The target is a TfoX N-terminal domain-containing protein from Actinomycetes.

Target sequence: MDASSGSRIDLLEVVAAALAEEAPVTVGTMFRSPGIRSGTKIVAFLGHGGRLIVKVPHARVVALIETGEGEAVTMGARTMREWVALPPGAEDDQTLERWVPLAKEALEFVGSA

Starting minibinder: MSPEEAEEELVRLARRIMRYYARIKRAKAEGASPERIARLERKAGRLMMEFVDLFERGDVNFETIKAALQQ

Predicted complex (target, then binder):
């Protein structure tokens, strides 16, 4: 199922609220694109196909792709090493169950960098 | 690429991304075909990755980009 980016903005706000329990975050990028920031660093953003793209260590990217939980993020011939795409679930609650834990991992990774 | 050149490119990318998201929102509200919405989303996604990649590699002042986009 391909969900629109617009319908996913409400879910992004729910993810951000969960992250706020861990550290201060801001919904939106500097140009109002759908995303989540910690200070000036981008933690996550909405990609095509209703996917949430999160920044995690390369080892986690590899592991998530191997289990089918995540998909590779490419830019031309280049595969991004520290970004992984998380598909939505069939329903909003399933989507949040997938996205929130990994967004928390992303928040921790961005903060430790 | 100089920090000034990177800032200019990031502003251009951000404006293009903003335009694509606005087009996607309108297309969905108007009931556009899934194929048209997917095409627009792929273009926005490609630009967003370009932005993030350049932002992370560049020695770029976040506040300068933010200020330029609020003009």
């Amino acid at each position: 199922m391909d969900a629109s980016s617009g319908s996913r903005i409400d879910l992004l706000e729910v993810v951000a609220a969960a992250l706020a329990e861990e550290a201060p975050v801001t919904v939106g990028t500097m140009f109002r694109s759908p995303g989540i920031r910690s200070g000036t660093k981008i933690v996550a953003f909405l990609g095509h196909g209703g996917r949430l793209i999160v920044k995690v260590p390369h080892a986690r990217v590899v592991a998530l792709i191997e289990t089918g939980e995540g998909e590779a993020v490419t830019m031309g011939a280049r595969t991004m090493r520290e970004w992984v795409a998380l598909p939505p679930g069939a329903e909003d609650d399933q989507t949040l169950e997938r996205w929130v834990p990994l967004a928390k991992e992303a928040l921790e990774f961005v903060g430790s960098a | 690429m100089s920090p000034e050149e990177a800032e200019e490119e990031l502003v251009r990318l951000a404006r293009r991304i903003m335009r694509y998201y606005a087009r996607i929102k309108r297309a969905k509200a108007e009931g556009a075909s899934p194929e048209r919405i997917a095409r627009l989303e792929r273009k926005a996604g490609r630009l967003m990755m370009e932005f993030v990649d350049l932002f992370e590699r560049g020695d770029v002042n976040f506040e300068t980009i933010k200020a330029a986009l609020q003009q």

Every structure and outcome here is predicted by a model rather than measured in an experiment.

## Candidate 1

Our baseline, the best design so far, is initially the starting binder. In p.Val52Phe/p.Phe62Tyr/p.Leu69Phe, we change Val52, which touches target Phe45 and Trp83; Phe62, on target Met30, Arg37 and Thr40; and Leu69, on target Phe31. Predicted affinity falls sharply. No reliable pose emerges; the larger side chains may crowd the interface, but we cannot single one out.

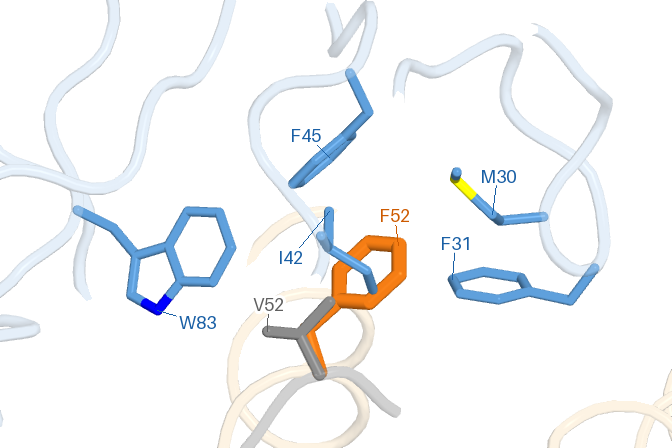
Here is p.Val52Phe, with the old side chain gray, the new one orange, and target residues including Phe45 and Trp83 blue. Here and below, any dashes link polar atoms that lie close in one sampled model; the text follows the consensus of the predictions, so the two can differ.

## Candidate 2

Next, p.Lys25Ala shortens a first-helix lysine that has no consistent target contact. It scores below the baseline. Alanine has none either, so contacts don't explain the loss.

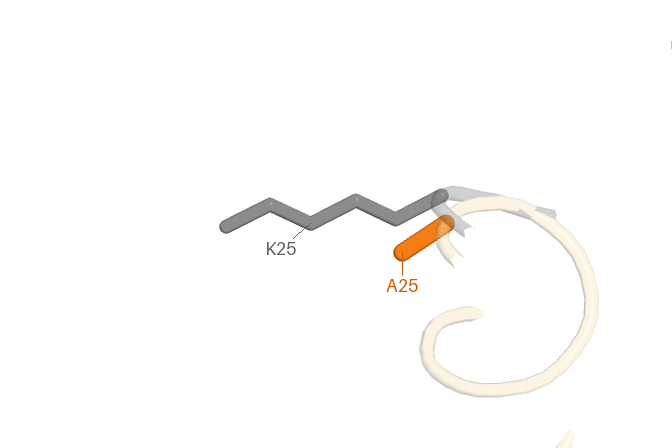
For p.Lys25Ala, the old binder is laid onto the new pose, with no target residue near enough to draw.

## Candidate 3

Binder Met48, on the second helix, lies against target Phe31 and Phe45. With p.Met48Tyr, the predicted effect is negative. The binding mode becomes uncertain; perhaps a rigid, hydroxyl-bearing ring suits this greasy spot poorly.

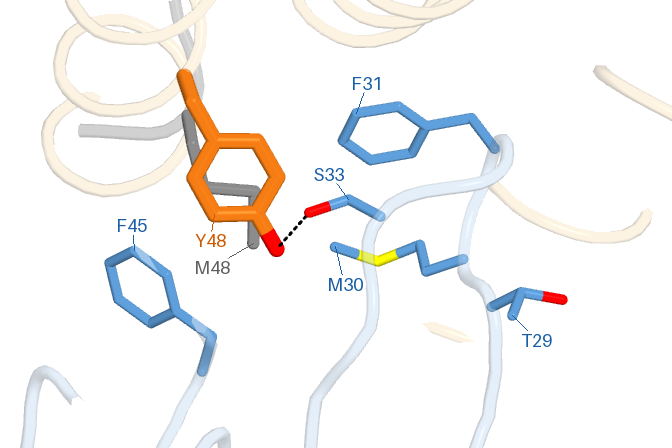
We see p.Met48Tyr beside target Phe31 and Phe45.

## Candidate 4

Now take p.Glu56Trp. The original glutamate forms a salt bridge with target Lys55 and rests against target Trp83. Predicted affinity falls. The model cannot place this binder confidently, plausibly because the charge pair is gone.

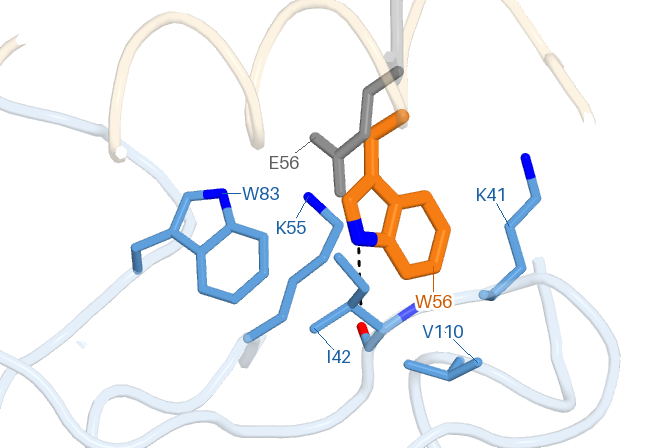
Target Lys55 and Trp83 appear with p.Glu56Trp.

## Candidate 5

In p.Ile17Leu/p.Glu41Lys/p.Glu56Arg, the old residues touch target Phe31, His48, and the Lys55–Trp83 pair, respectively. The candidate scores far below the baseline. Its pose is unresolved. Arginine may repel target Lys55, although the other mutations could contribute.

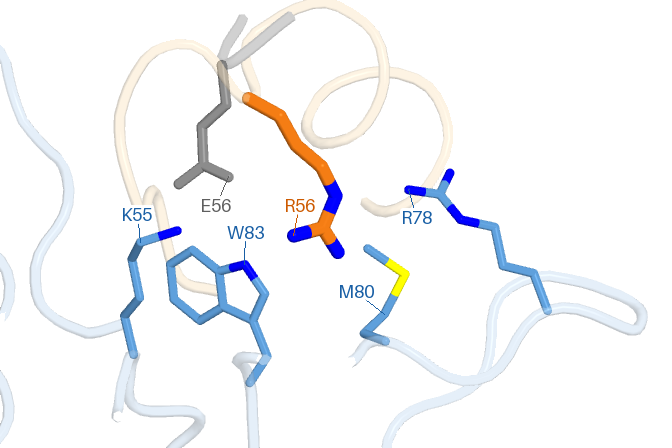
Overlaid on the earlier pose, p.Glu56Arg appears with target Lys55, Arg78 and Trp83.

## Candidate 6

With p.Ile17Leu/p.Ile65Val/p.Leu69Gln, we alter Ile17 and Leu69, both on target Phe31, and Ile65, on target Met30. The predicted effect is negative. Without a dependable pose, we can only suspect poorer hydrophobic cover for this target loop.

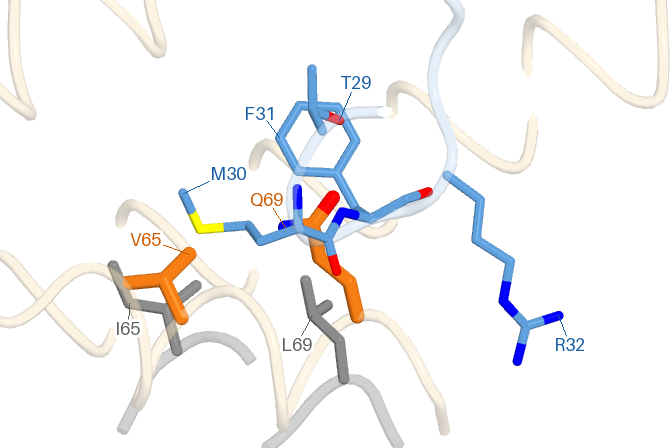
On the earlier pose, p.Ile65Val/p.Leu69Gln is shown with target Met30 and Phe31.

## Candidate 7

Binder Glu41 leans on target His48, and p.Glu41Asn makes it shorter and neutral. Predicted affinity falls. The placement is uncertain, so lost reach or charge is only a possible explanation.

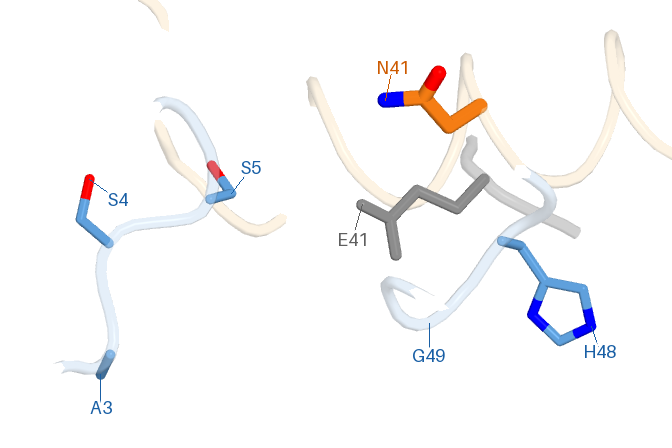
This view shows p.Glu41Asn with target Ser5 and His48.

## Candidate 8

We return to the glutamate contacting target Lys55 and Trp83, with p.Glu56Phe. The predicted effect is strongly negative, and no convincing pose remains. As with tryptophan, an aromatic ring seems a poor substitute for the salt bridge.

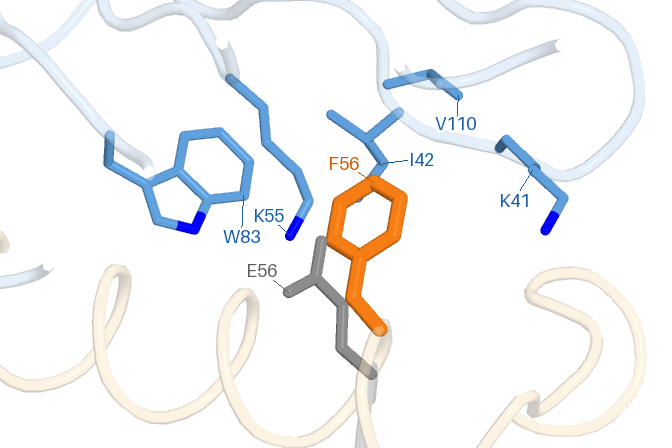
Here p.Glu56Phe is drawn beside target Lys55 and Trp83.

## Candidate 9

Consider p.Ile17Tyr/p.Ile24Gly/p.Met49Leu. Ile17 touches target Phe31, Ile24 has no regular partner, and Met49 spans target Phe45, Val73, Met75, Met80 and Trp83. This scores below the baseline. Tyr17 adds target Ser33, but Leu49 loses Met80 and Trp83. Leucine's shorter reach could be responsible, as could glycine loosening the first helix.

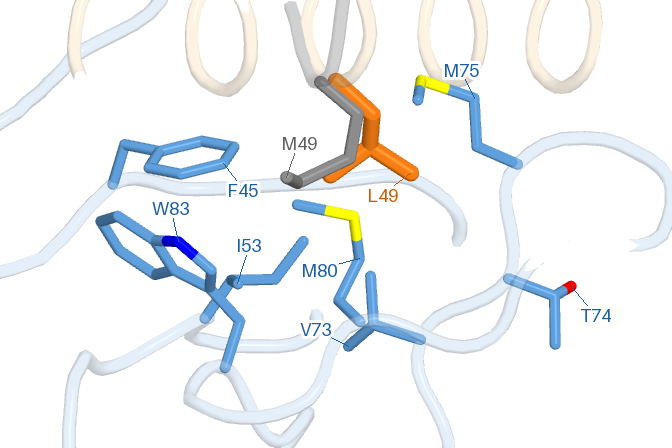
We see p.Met49Leu among target Phe45, Val73, Met75, Met80 and Trp83.

## Candidate 10

In p.Ile17Thr/p.Met48Phe/p.Lys66Glu, Ile17 starts on target Phe31, Met48 on target Phe31 and Phe45, and Lys66 just grazes target Met30. Predicted affinity is about unchanged, and the baseline stays. Phe48 adds target Met30 and Ser33, while Thr17 loses Phe31 and binder Phe51 loses Met30. Gains and losses may cancel.

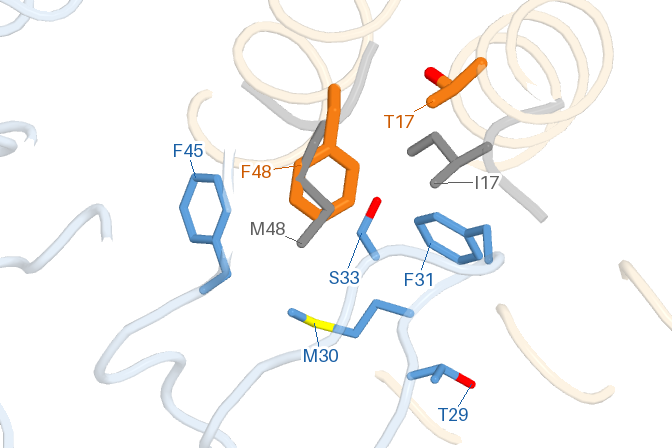
Target Met30, Phe31, Ser33 and Phe45 accompany p.Ile17Thr/p.Met48Phe.

## Candidate 11

The mutation p.Glu50Val replaces a glutamate resting on target Met75. Predicted affinity falls, leaving no trustworthy pose. Valine's branched side chain is less comfortable in helices, which may matter here.

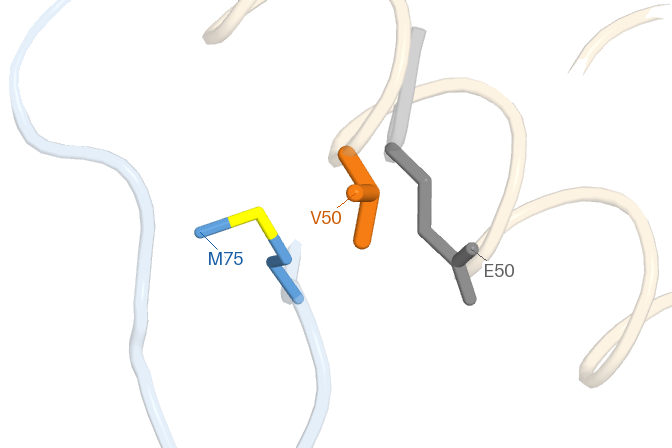
This is p.Glu50Val beside target Met75.

## Candidate 12

Next comes p.Leu13Met/p.Ala14Gly/p.Met48Phe. Leu13 lacks a stable contact, Ala14 meets target Phe31, and Met48 meets target Phe31 and Phe45. The predicted effect is negative. Phe48 again broadens its contacts, but Gly14 only brushes Phe31. Glycine may cost both packing and helix stability, though its effect isn't isolated.

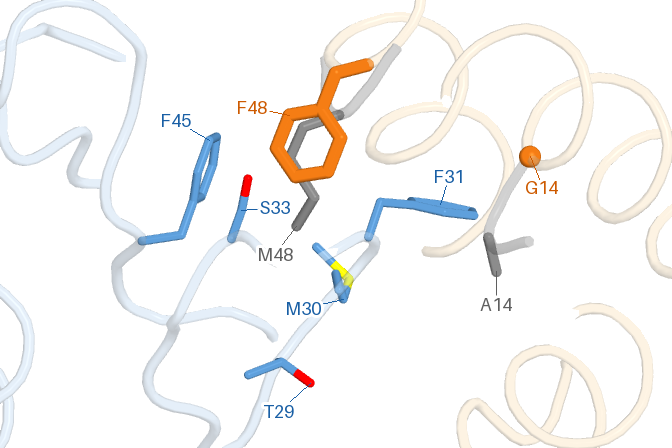
Here p.Ala14Gly/p.Met48Phe appears with target Met30, Phe31 and Phe45.

## Candidate 13

For p.Ile17Met/p.Lys28Ile/p.Phe62Lys, Ile17 begins on target Phe31, Lys28 skims target Ser5, and Phe62 covers target Met30, Arg37 and Thr40. It scores below the baseline. The pose is doubtful, but trading a ring for a positive charge near Arg37 is a plausible liability.

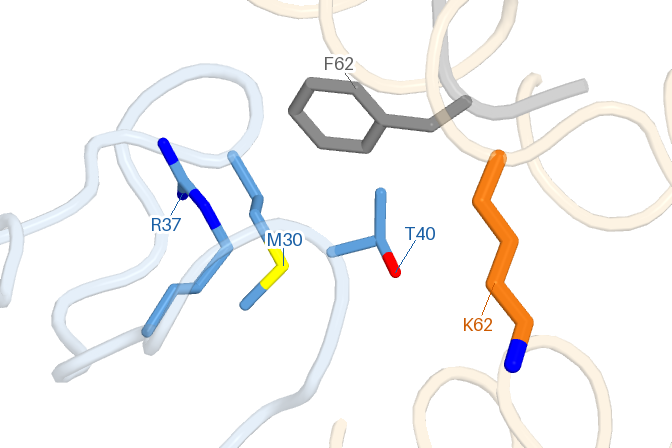
We see p.Phe62Lys with target Met30, Arg37 and Thr40.

## Candidate 14

On the third helix, p.Lys66Gln changes a lysine that scarcely reaches target Met30. Predicted affinity rises, and this becomes the baseline. Gln66 now settles against Met30; a neutral amide probably sits more easily beside that hydrophobic side chain than a charged group does.

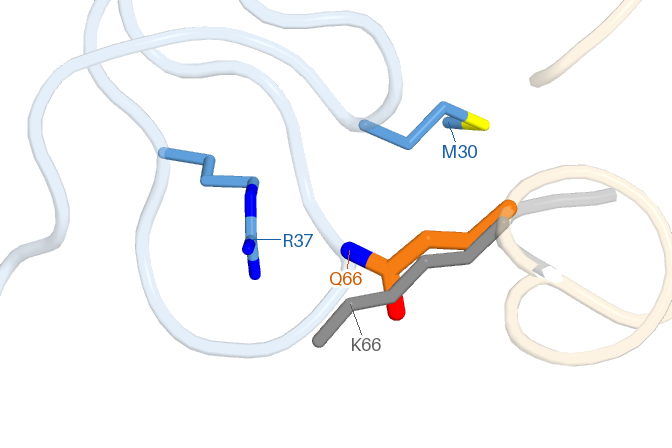
Target Met30 and Arg37 are shown with p.Lys66Gln.

## Candidate 15

Carrying Gln66 forward, we try p.Tyr21Lys/p.Glu41Ala/p.Leu69Val. Tyr21 lies on target Ser33 and Pro34, Glu41 now only grazes target His48, and Leu69 touches target Phe31. The predicted effect is negative. Lys21 hydrogen-bonds to target Ser33 and the Arg32 backbone, but binder Met48 loses Phe31, and binder Phe51 and Phe55 lose target Met30. The new bonds apparently cannot compensate for the rearranged packing.

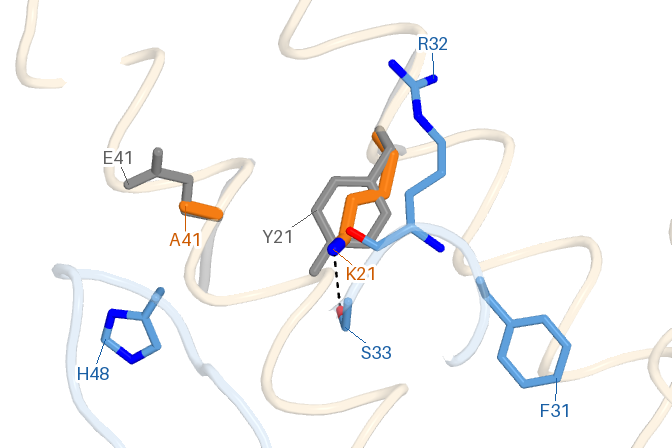
With the old binder laid onto the new pose, p.Tyr21Lys/p.Glu41Ala appears beside target Arg32, Ser33 and His48.

## Candidate 16

Binder Met18 rests against target Phe31. With p.Met18Gln, predicted affinity falls. Glutamine gives up that contact and hydrogen-bonds to the target's Met30 backbone, suggesting that nonpolar packing is worth more here.

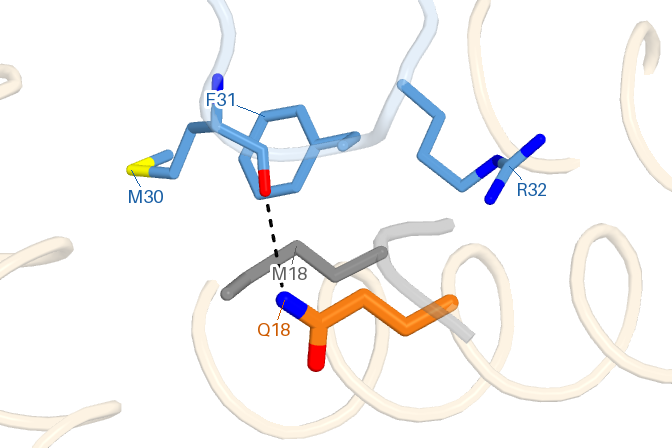
Here is p.Met18Gln near target Met30, Phe31 and Arg32.

## Candidate 17

Now p.Met49Glu/p.Asp53Trp/p.Glu56Asp changes the second helix. Met49 covers the target's hydrophobic patch around Phe45 and Met75. Asp53 touches target Met75 and Met80 and pairs with Arg78, while Glu56 contacts target Lys55 and Trp83. This scores far above the baseline, and all three mutations carry forward.

Glu49 loses Met80 and Trp83 but keeps target Phe45, Val73 and Met75, adding contacts with target Gly47 and Ile53, hydrogen bonds to His48 and a salt bridge with Arg51. Trp53 lies against target Met75, Arg78 and Met80, while binder Glu50 takes over the Arg78 salt bridge. Asp56 retains the Lys55 pairing and hydrogen-bonds to Trp83, despite the like charge of target Glu82 nearby. The gain probably comes from adding polar bonds while preserving packing, but we cannot credit any one mutation.

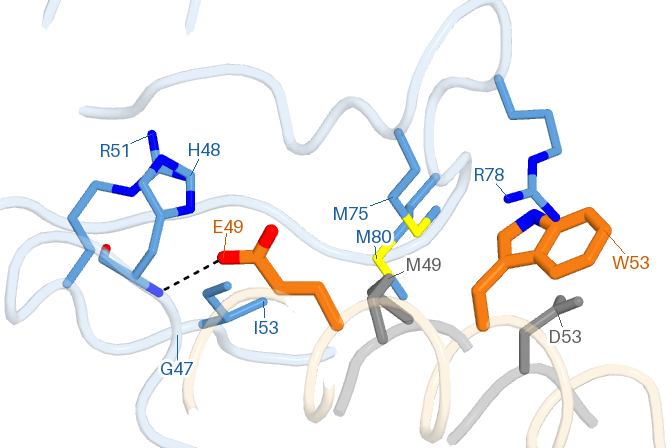
We see p.Met49Glu/p.Asp53Trp with target His48, Arg51, Met75, Arg78 and Met80.

## Candidate 18

From that baseline comes p.Tyr21Glu/p.Arg46Val/p.Val52Glu. Tyr21 touches target Pro34, Arg46 hydrogen-bonds to target His48, and Val52 nestles among target Phe45, Met80 and Trp83. Predicted affinity falls steeply, and the model finds no credible pose. Burying a charge at position 52 is a likely cost, though the other mutations may also remove useful contacts.

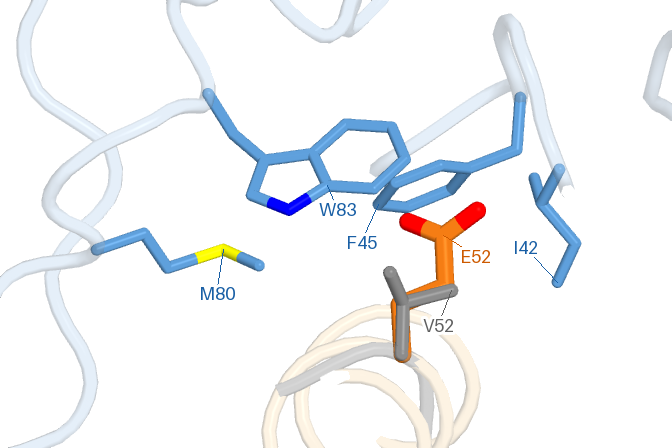
Placed on the earlier pose, p.Val52Glu appears with target Phe45, Met80 and Trp83.

## What this target wants

The best design is candidate 17, carrying p.Met49Glu/p.Asp53Trp/p.Glu56Asp/p.Lys66Gln. It scores far above the start, with a confidently predicted interface.

Final sequence: MSPEEAEEELVRLARRIMRYYARIKRAKAEGASPERIARLERKAGRLMEEFVWLFDRGDVNFETIQAALQQ

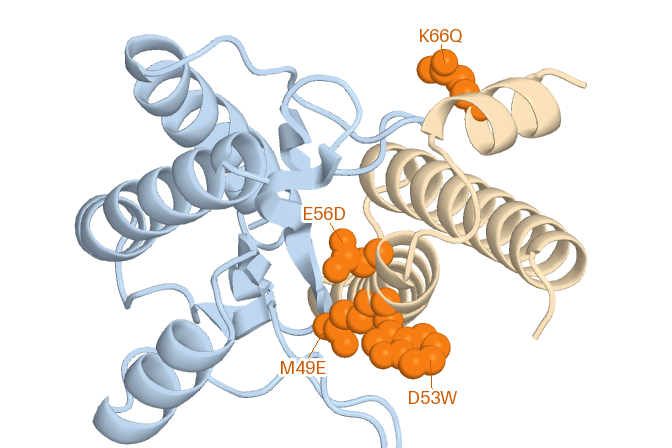
The whole final complex shows the target in pale blue, the binder in pale orange, and side chains changed from the start as orange spheres.

The predictions favor hydrophobic cover for target Met30 and Phe31, supplied by binder Ala14, Ile17, Met18, Met48, Phe51, Phe55, Phe62, Ile65 and Leu69. They prefer glutamine to lysine at binder position 66, although its Met30 packing does not persist in the final complex.

Along the second helix, they favor small, nonpolar Val52 against target Phe45 and Trp83, and glutamates at binder positions 41 and 50. As a set, they also favor Glu49 toward target His48 and Arg51, Trp53 over target Met75 and Met80, and Asp56 beside target Lys55.

They discourage aromatic residues at binder position 56, tyrosine at 48, and trading packing on target Phe31 for hydrogen bonds. More tentatively, because those mutations come in groups, they disfavor bulk or charge at 52, positive charge at 56 or 62, and glycine within the first helix.